The target is the sulfur relay protein TusB/DsrH from Acinetobacter.

Target sequence: MSNSTLYMIQASYAATAQVLEQLSQLYSENDQVILMGDAILAIEHPFLKQLKEIYILENEAQLLPQPDIANLKIINYAEFAELCLGFNRCISLK

Starting nanobody sequence: QVQLVESGGGLVQPGGSLRLSCAASGFTISEFLMTWVRQAPGKGPEWIADIHRSGSIERDDSTKGRFTISRDNAKNTLYLQMTSLKPEDTALYYCFAFEIDDDTGIIGDAYRGPGTQVTVSS

In silico complex, binder last:
């Protein structure tokens, strides 16, 4: 069993950079990140650009600052439930 | 404070039926997107069905003729009625609750139960 975490980044736009800095200290290679709400506006943050993949929900795709993000996966609610089950825990960072 | 507890799993013969329950406490299930997901040994997670705050239901095509999601808001309990069970349905079955803002679709809190085992074997 691995200690794996799905991090749900749900901070305000203004707070997201600090949350991502904190996450960079906690993040391990078995973890995954999903951005939600206004946090999506920070998708160009250097930490996020280094990840193999990041997730957003399809109903929030209109918040993307640009359409062409190489490491982005867009998922629906059903796929999100499947994603969550693949981790030991899901943690909301607000 | 918040808790989801699945029950109703067990050993059943092919062709049999089971009703799974997911009892919720600490929140009101009618205000959440409620979801069933399963995971068989050695396989990835597989979404089964959800029921939205409105009561709208979405179901995976592979099981929708045999599995029915429902909820009882008075008992704060989610159900999965399973019929015509097959060995391929053997899995741990989990319920999830996602807080969703109906106007924006933004997910707030997300909760998961520990799962209930369903084993279909002759």
């Amino acid at each position: 069993m691995s200690n794996s975490t799905l991090y749900m980044i749900q901070a305000s736009y203004a707070a997201t950079a600090q949350v991502l800095e904190q996450l960079s200290q906690l993040y391990s290679e078995n973890d995954q990140v999903i951005l939600m709400g206004d946090a999506i506006l920070a998708i160009e943050h250097p930490f996020l650009k280094q990840l193999k993949e990041i997730y957003i929900l399809e109903n929030e795709a209109q918040l993307l600052p640009q359409p062409d993000i190489a490491n982005l996966k867009i998922i629906n609610y059903a796929e999100f439930a499947e994603l969550c089950l693949g981790f030991n825990r899901c943690i909301s960072l607000k | 404070q918040v808790q989801l507890v699945e029950s109703g799993g067990g050993l059943v013969q092919p062709g049999g039926s089971l009703r799974l329950s997911c009892a919720a406490s600490g929140f009101t299930i009618s205000e959440f997107l409620m979801t069933w997901v399963r995971q068989a040994p050695g396989k990835g997670p597989e979404w089964i069905a959800d029921i939205h705050r409105s009561g709208s239901i979405e179901r995976d095509d592979s099981t929708k003729g045999r599995f029915t999601i429902s909820r009882d808001n008075a008992k704060n309990t989610l159900y999965l009625q399973m019929t015509s069970l097959k060995p391929e349905d053997t899995a741990l079955y989990y319920c999830f609750a996602f807080e969703i803002d109906d106007d924006t679709g933004i997910i707030g809190d997300a909760y998961r139960g520990p799962g209930t085992q369903v084993t279909v074997s002759s």

All structures and binding changes here are computed predictions, not measurements.

What happens when the binder's CDR3 trades a ring for a short branched side chain in F98V? The swap is predicted to impair binding. F98 lies against F80, A81 and C84 on a target helix, whereas the valine variant cannot be placed reliably. Valine is probably too short to cover that patch. The starting design remains the reference, the best so far.

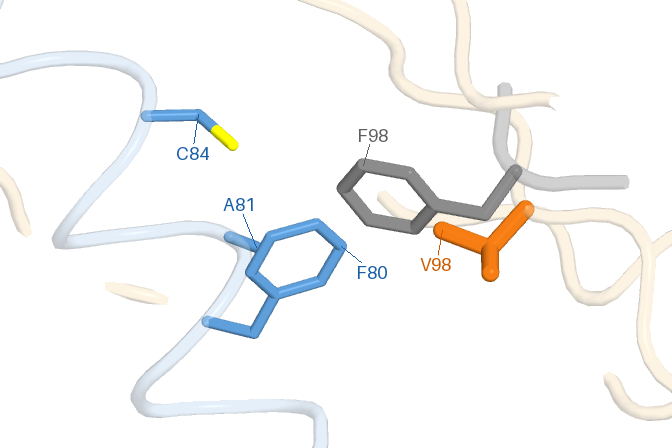
F98V is shown with the old side chain in gray, the new one in orange and target residues F80, A81 and C84 in blue. Only one of the repeated predictions is pictured each time, with dashes for its possible hydrogen bonds; the description keeps to bonds found in a majority of the models.

How does adding a small side chain to CDR3 with G108S turn out? Predicted binding is about the same, and the reference stands. Glycine's backbone hydrogen-bonds to target Q10, while serine only grazes Q10 and K94. Binder D109 loses its salt bridge to target K94, but a new backbone hydrogen bond from binder T104 to target N59 may compensate.

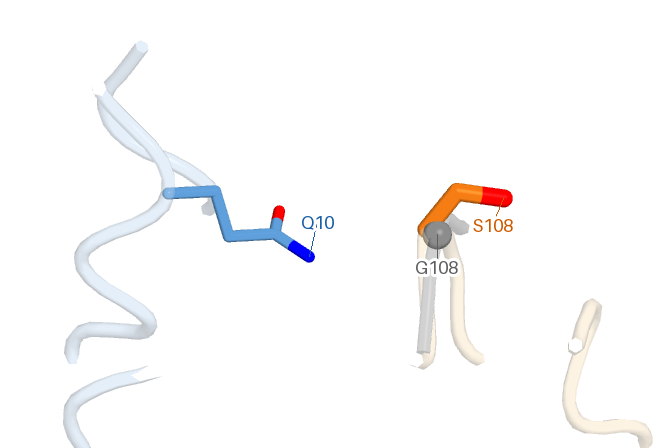
G108S is shown beside target Q10.

What does T35L do in CDR1? This variant is expected to be a much stronger binder and becomes the reference. Threonine brushes target A81, and leucine reaches Y77 as well, though both contacts are light. CDR3 also shifts: binder I106 leaves target G37 for M36, L57 and Y77, while binder G105 loses its hydrogen bonds to target N59 and Y77. A nonpolar side chain plausibly suits this hydrophobic face better than a hydroxyl, but leucine's own contacts hardly explain so large a gain.

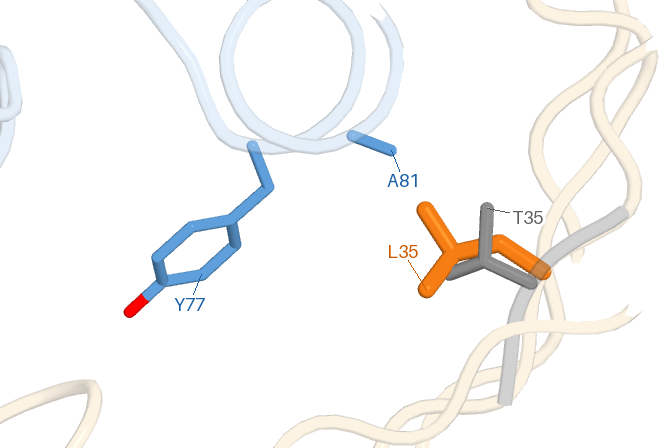
T35L is shown with target Y77 and A81.

Can a flexible chain stand in for the ring in F98M? The variant is predicted to bind more weakly than the reference. Methionine meets the same target residues, F80 and A81, so no missing partner explains the drop. A flat, rigid ring may simply fit them more closely.

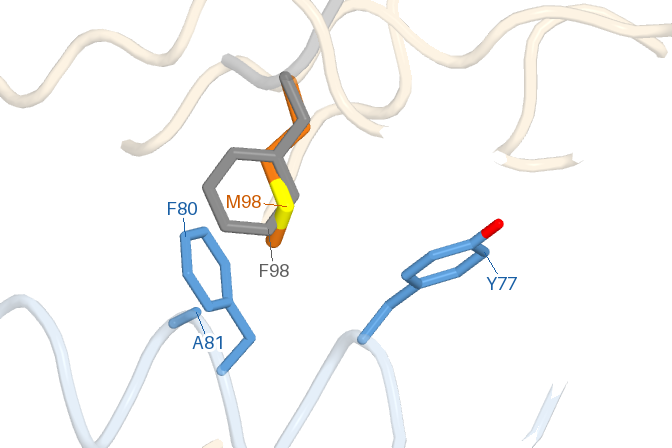
F98M is shown with target Y77, F80 and A81.

What about F96T, at the base of CDR3? It is predicted to impair binding severely. F96 rests on target C84 and L85, and with threonine no dependable pose emerges. A small polar residue would likely leave that greasy surface poorly covered.

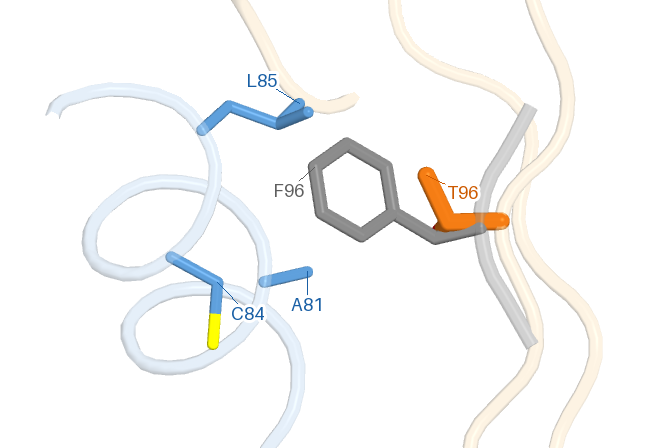
F96T is shown with target A81, C84 and L85.

And if the ring grows instead, with F96W? The result is expected to be a far weaker binder. Phenylalanine's fit against target C84 and L85 gives way to an uncertain pose. Tryptophan is amply hydrophobic, so its bulk or shape is the likelier problem.

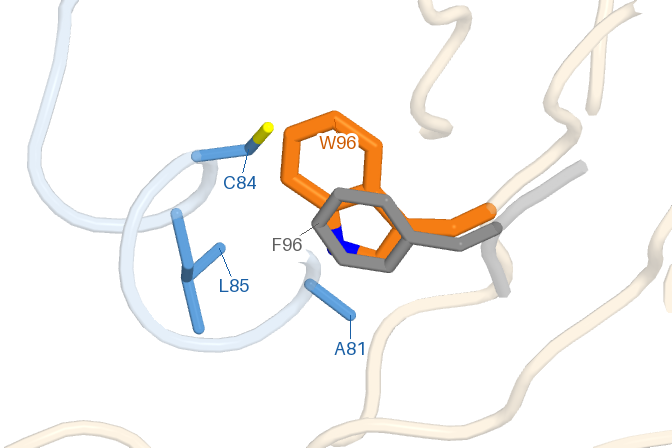
Target A81, C84 and L85 are drawn around F96W.

What difference does one hydroxyl make in F96Y? The variant is predicted to bind much more weakly. Tyrosine keeps the contacts with target C84 and L85 and even hydrogen-bonds to the L85 backbone, while binder H52 gains contact with target Y77. However, binder R112 loses its hydrogen bonds to the backbone of target C84 and F87. The hydroxyl may be costly to bury or may disturb its neighbours, so an added hydrogen bond need not be a net gain.

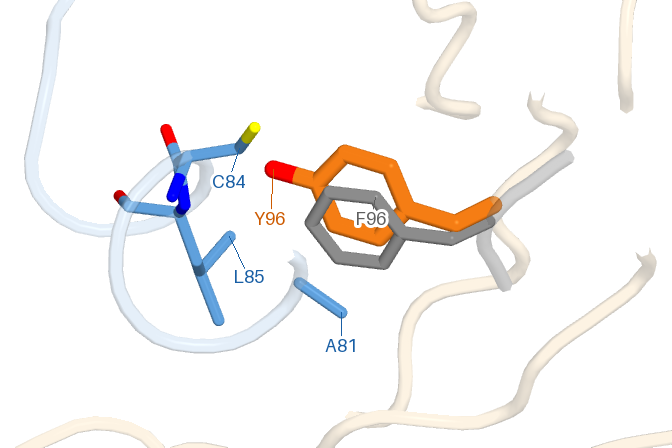
F96Y appears alongside target A81, C84 and L85.

How does a smaller ring fare in F96H? This round is predicted to impair binding greatly. No trustworthy pose replaces the one with F96 on target C84 and L85. Histidine is aromatic but polar, which suggests that a ring alone is not enough here.

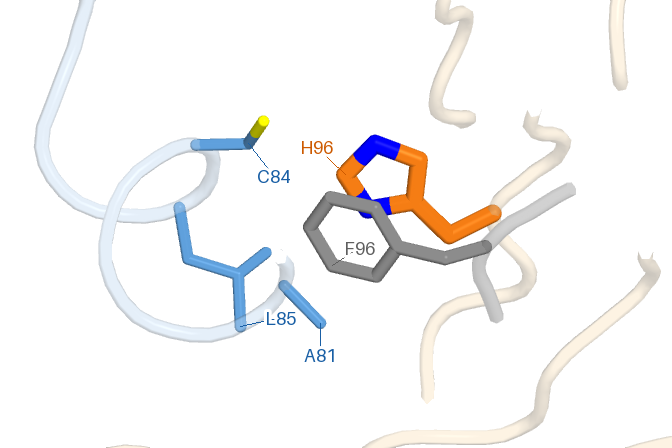
F96H is shown with target A81, C84 and L85.

Turning to CDR2, what does S56Y do? Predicted binding is essentially unchanged, so serine stays. Neither residue keeps a lasting contact with the target, and a new contact between binder A110 and target F80 brings no evident benefit. The added ring seems to have nothing to rest against.

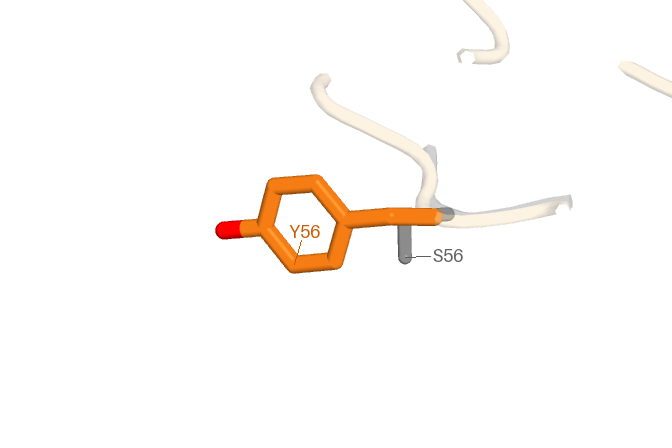
S56Y is shown with no target residue near enough to draw.

What follows from removing a CDR3 charge with D109T? The variant is expected to bind about as well as the reference and is not kept. In this reference, D109 only skims target M8 and S92, so there is no steady salt bridge to lose. Threonine hydrogen-bonds to the backbone of target C90, perhaps an even trade for bonding with water.

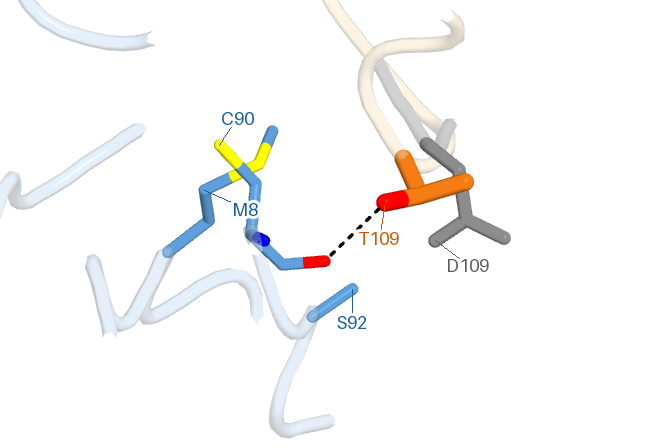
D109T is shown with target M8, C90 and S92.

Suppose CDR3 gains a positive charge through I107R: what then? Predicted binding holds level, and isoleucine is retained. In the current reference, I107 makes only glancing contact with target Q10 and K94, and arginine just brushes Q10. So loosely engaged a position can apparently accept very different chemistry.

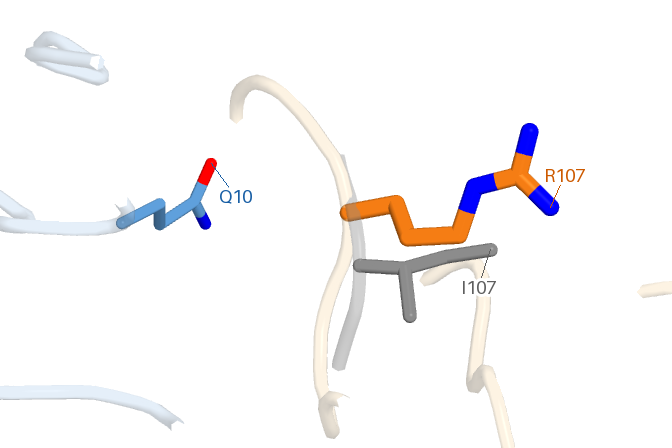
I107R is shown beside target Q10.

How does the loop respond to a branched residue in G108T? The swap is predicted to impair binding. Glycine's backbone hydrogen bond to target Q10 disappears, and threonine finds no stable partner. Binder I106 also comes off target L57, Y77 and F80, a loss that new hydrogen bonds from binder T104 and G105 to target N59 do not appear to repay. Threonine may restrict the backbone more than serine does, although the two are tested on different references.

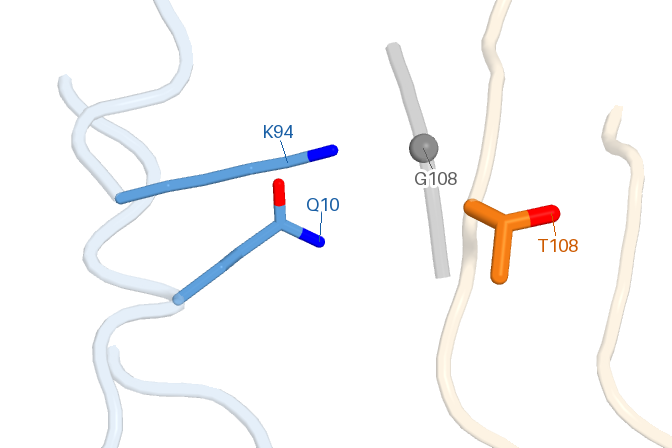
G108T is shown with target Q10 and K94.

Back in CDR1, what is the effect of L35Y? The variant is expected to be a much weaker binder. Leucine lightly touches target Y77 and A81, while tyrosine leaves the complex without a reliable pose. With threonine and tyrosine both well behind leucine, this position seems to suit a medium-sized nonpolar side chain.

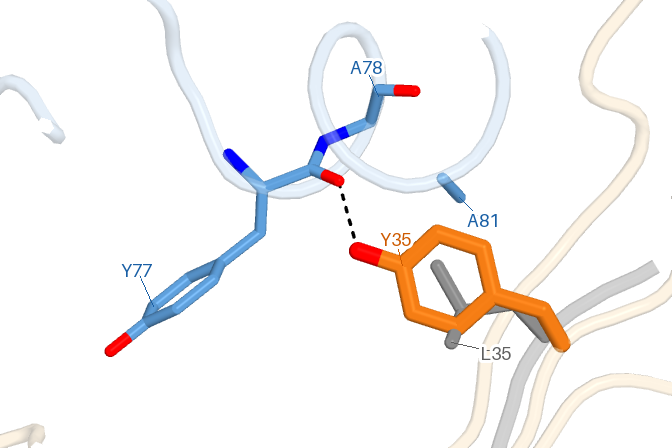
L35Y is shown with target Y77, A78 and A81.

What if the CDR3 aspartate turns hydrophobic, as in D109I? This variant is predicted to bind more weakly. Aspartate's faint contacts with target M8 and S92 go, and isoleucine makes no lasting ones. Binder G105 and I107 gain backbone hydrogen bonds, but binder I106 leaves target M36, L57 and Y77. Since threonine is tolerated, lost polarity or a shifted loop is a likelier cause than lost charge.

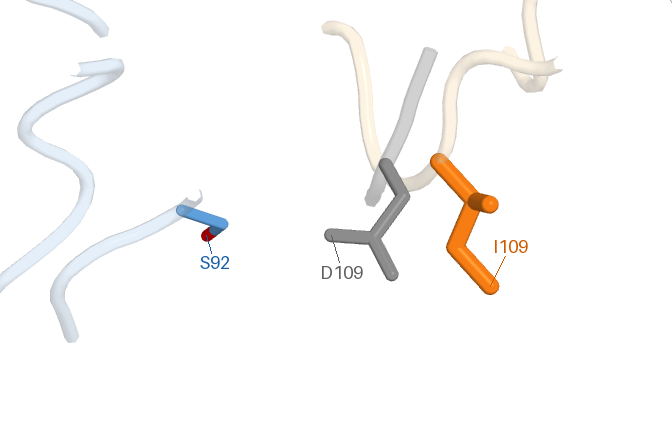
D109I is shown beside target S92.

What comes of removing a CDR3 side chain altogether with I106G? The variant is predicted to bind more tightly and becomes the reference. I106 sits against target M36, L57, Y77 and F80, whereas glycine only grazes L57, E60 and Y77. Yet the patch stays covered, because binder I107 takes it over and also hydrogen-bonds to target Q10 through its backbone. Binder G105 regains its bond to target Y77, though binder V37 and R112 lose some contacts. The neighbouring isoleucines may have been competing for one site, and glycine may let the loop settle more comfortably.

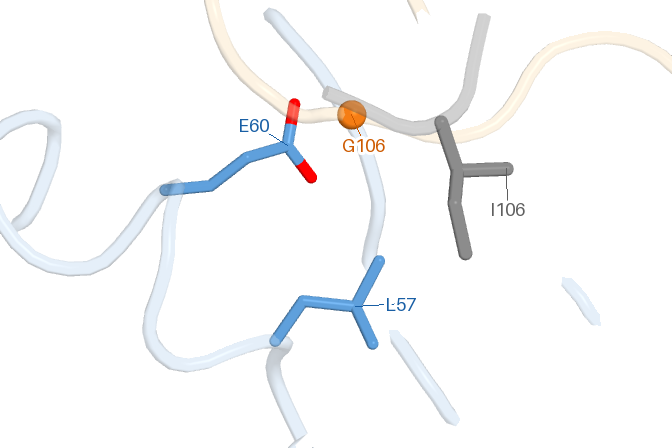
I106G is shown with target L57 and E60, the old binder laid onto the new pose.

With that glycine in place, how does I107M fare next door? Predicted binding scarcely moves, and the reference is unchanged. Methionine reproduces both the backbone hydrogen bond to target Q10 and the packing against M36, L57, Y77 and F80. This patch seems to accept either hydrophobic shape.

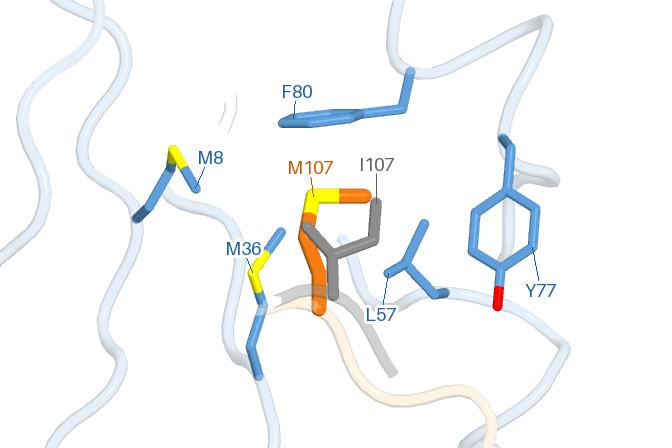
I107M is shown with target M8, M36, L57, Y77 and F80.

Can leucine do the ring's job in F98L? The swap is predicted to impair binding. Phenylalanine spans target F80 and A81, but leucine holds only F80, and binder G108 loses its hydrogen bond to target Q10. As with valine and methionine, being hydrophobic does not seem to make up for the missing ring.

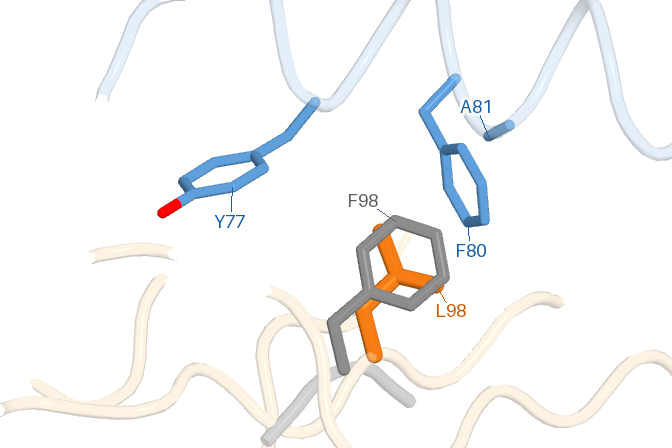
F98L is shown with target Y77, F80 and A81.

What about a small polar residue there, with F98S? The variant is predicted to bind far more weakly. The pose with F98 on target F80 and A81 has no convincing replacement. Serine gives up both size and hydrophobicity, which may be why this is the steepest drop at the position.

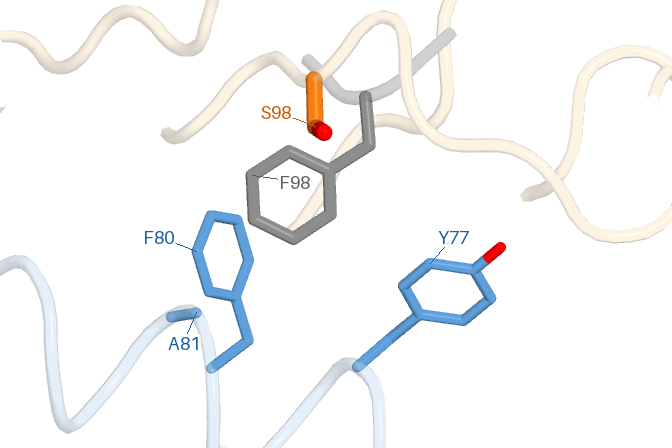
Target Y77, F80 and A81 are drawn around F98S.

How does a small nonpolar residue perform in F96V? This one is expected to be a weaker binder. F96 presses against target A81, C84 and L85, while valine scarcely reaches A81 and L85. Binder V37, F98 and R112 pick up contacts, apparently too little to compensate. The drop is milder than for the other swaps here, perhaps because valine adds neither polarity nor bulk, though the reference also differs.

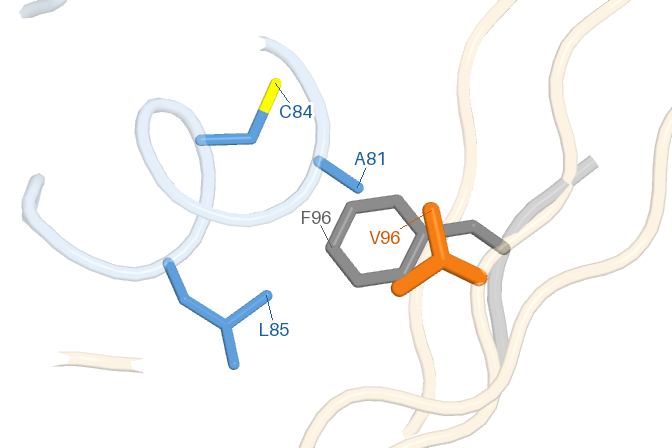
F96V is shown with target A81, C84 and L85.

The best design overall carries T35L and I106G. It is predicted to bind far more tightly than the start, with a confidently modelled interface.

Final sequence: QVQLVESGGGLVQPGGSLRLSCAASGFTISEFLMLWVRQAPGKGPEWIADIHRSGSIERDDSTKGRFTISRDNAKNTLYLQMTSLKPEDTALYYCFAFEIDDDTGGIGDAYRGPGTQVTVSS

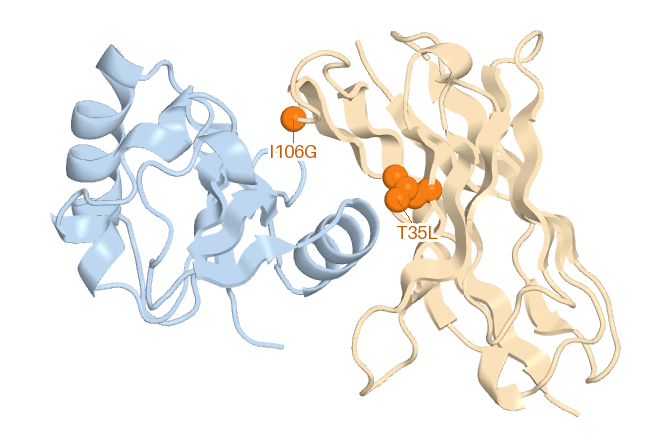
The whole final complex is shown with the target in pale blue, the binder in pale orange and the changes from the start, T35L and I106G, as orange spheres.

So what does this target want from a binder? The predictions favor hydrophobic cover along its helix from Y77 to L85, centred on binder F96 and F98. Phenylalanine beats every alternative tried at both positions. Around them, binder L33 and I100 meet target Y77, while the binder's framework residues V37, P45, W47, Y94 and R112 together engage target A78, E82, C84 and L85, although no round tests these supporting residues. At binder position 35, leucine is strongly favored over threonine or tyrosine.

In CDR3, the predictions favor glycine at 106 with isoleucine or methionine at 107 to cover target M36, L57, Y77 and F80. The backbones of binder residues 107 and 108 hold target Q10, and binder D109 pairs with target K94. The changes to avoid are shrinking, enlarging or adding polarity to the binder's ring at 96, removing the ring at 98, and placing tyrosine at 35, threonine at 108 or isoleucine at 109.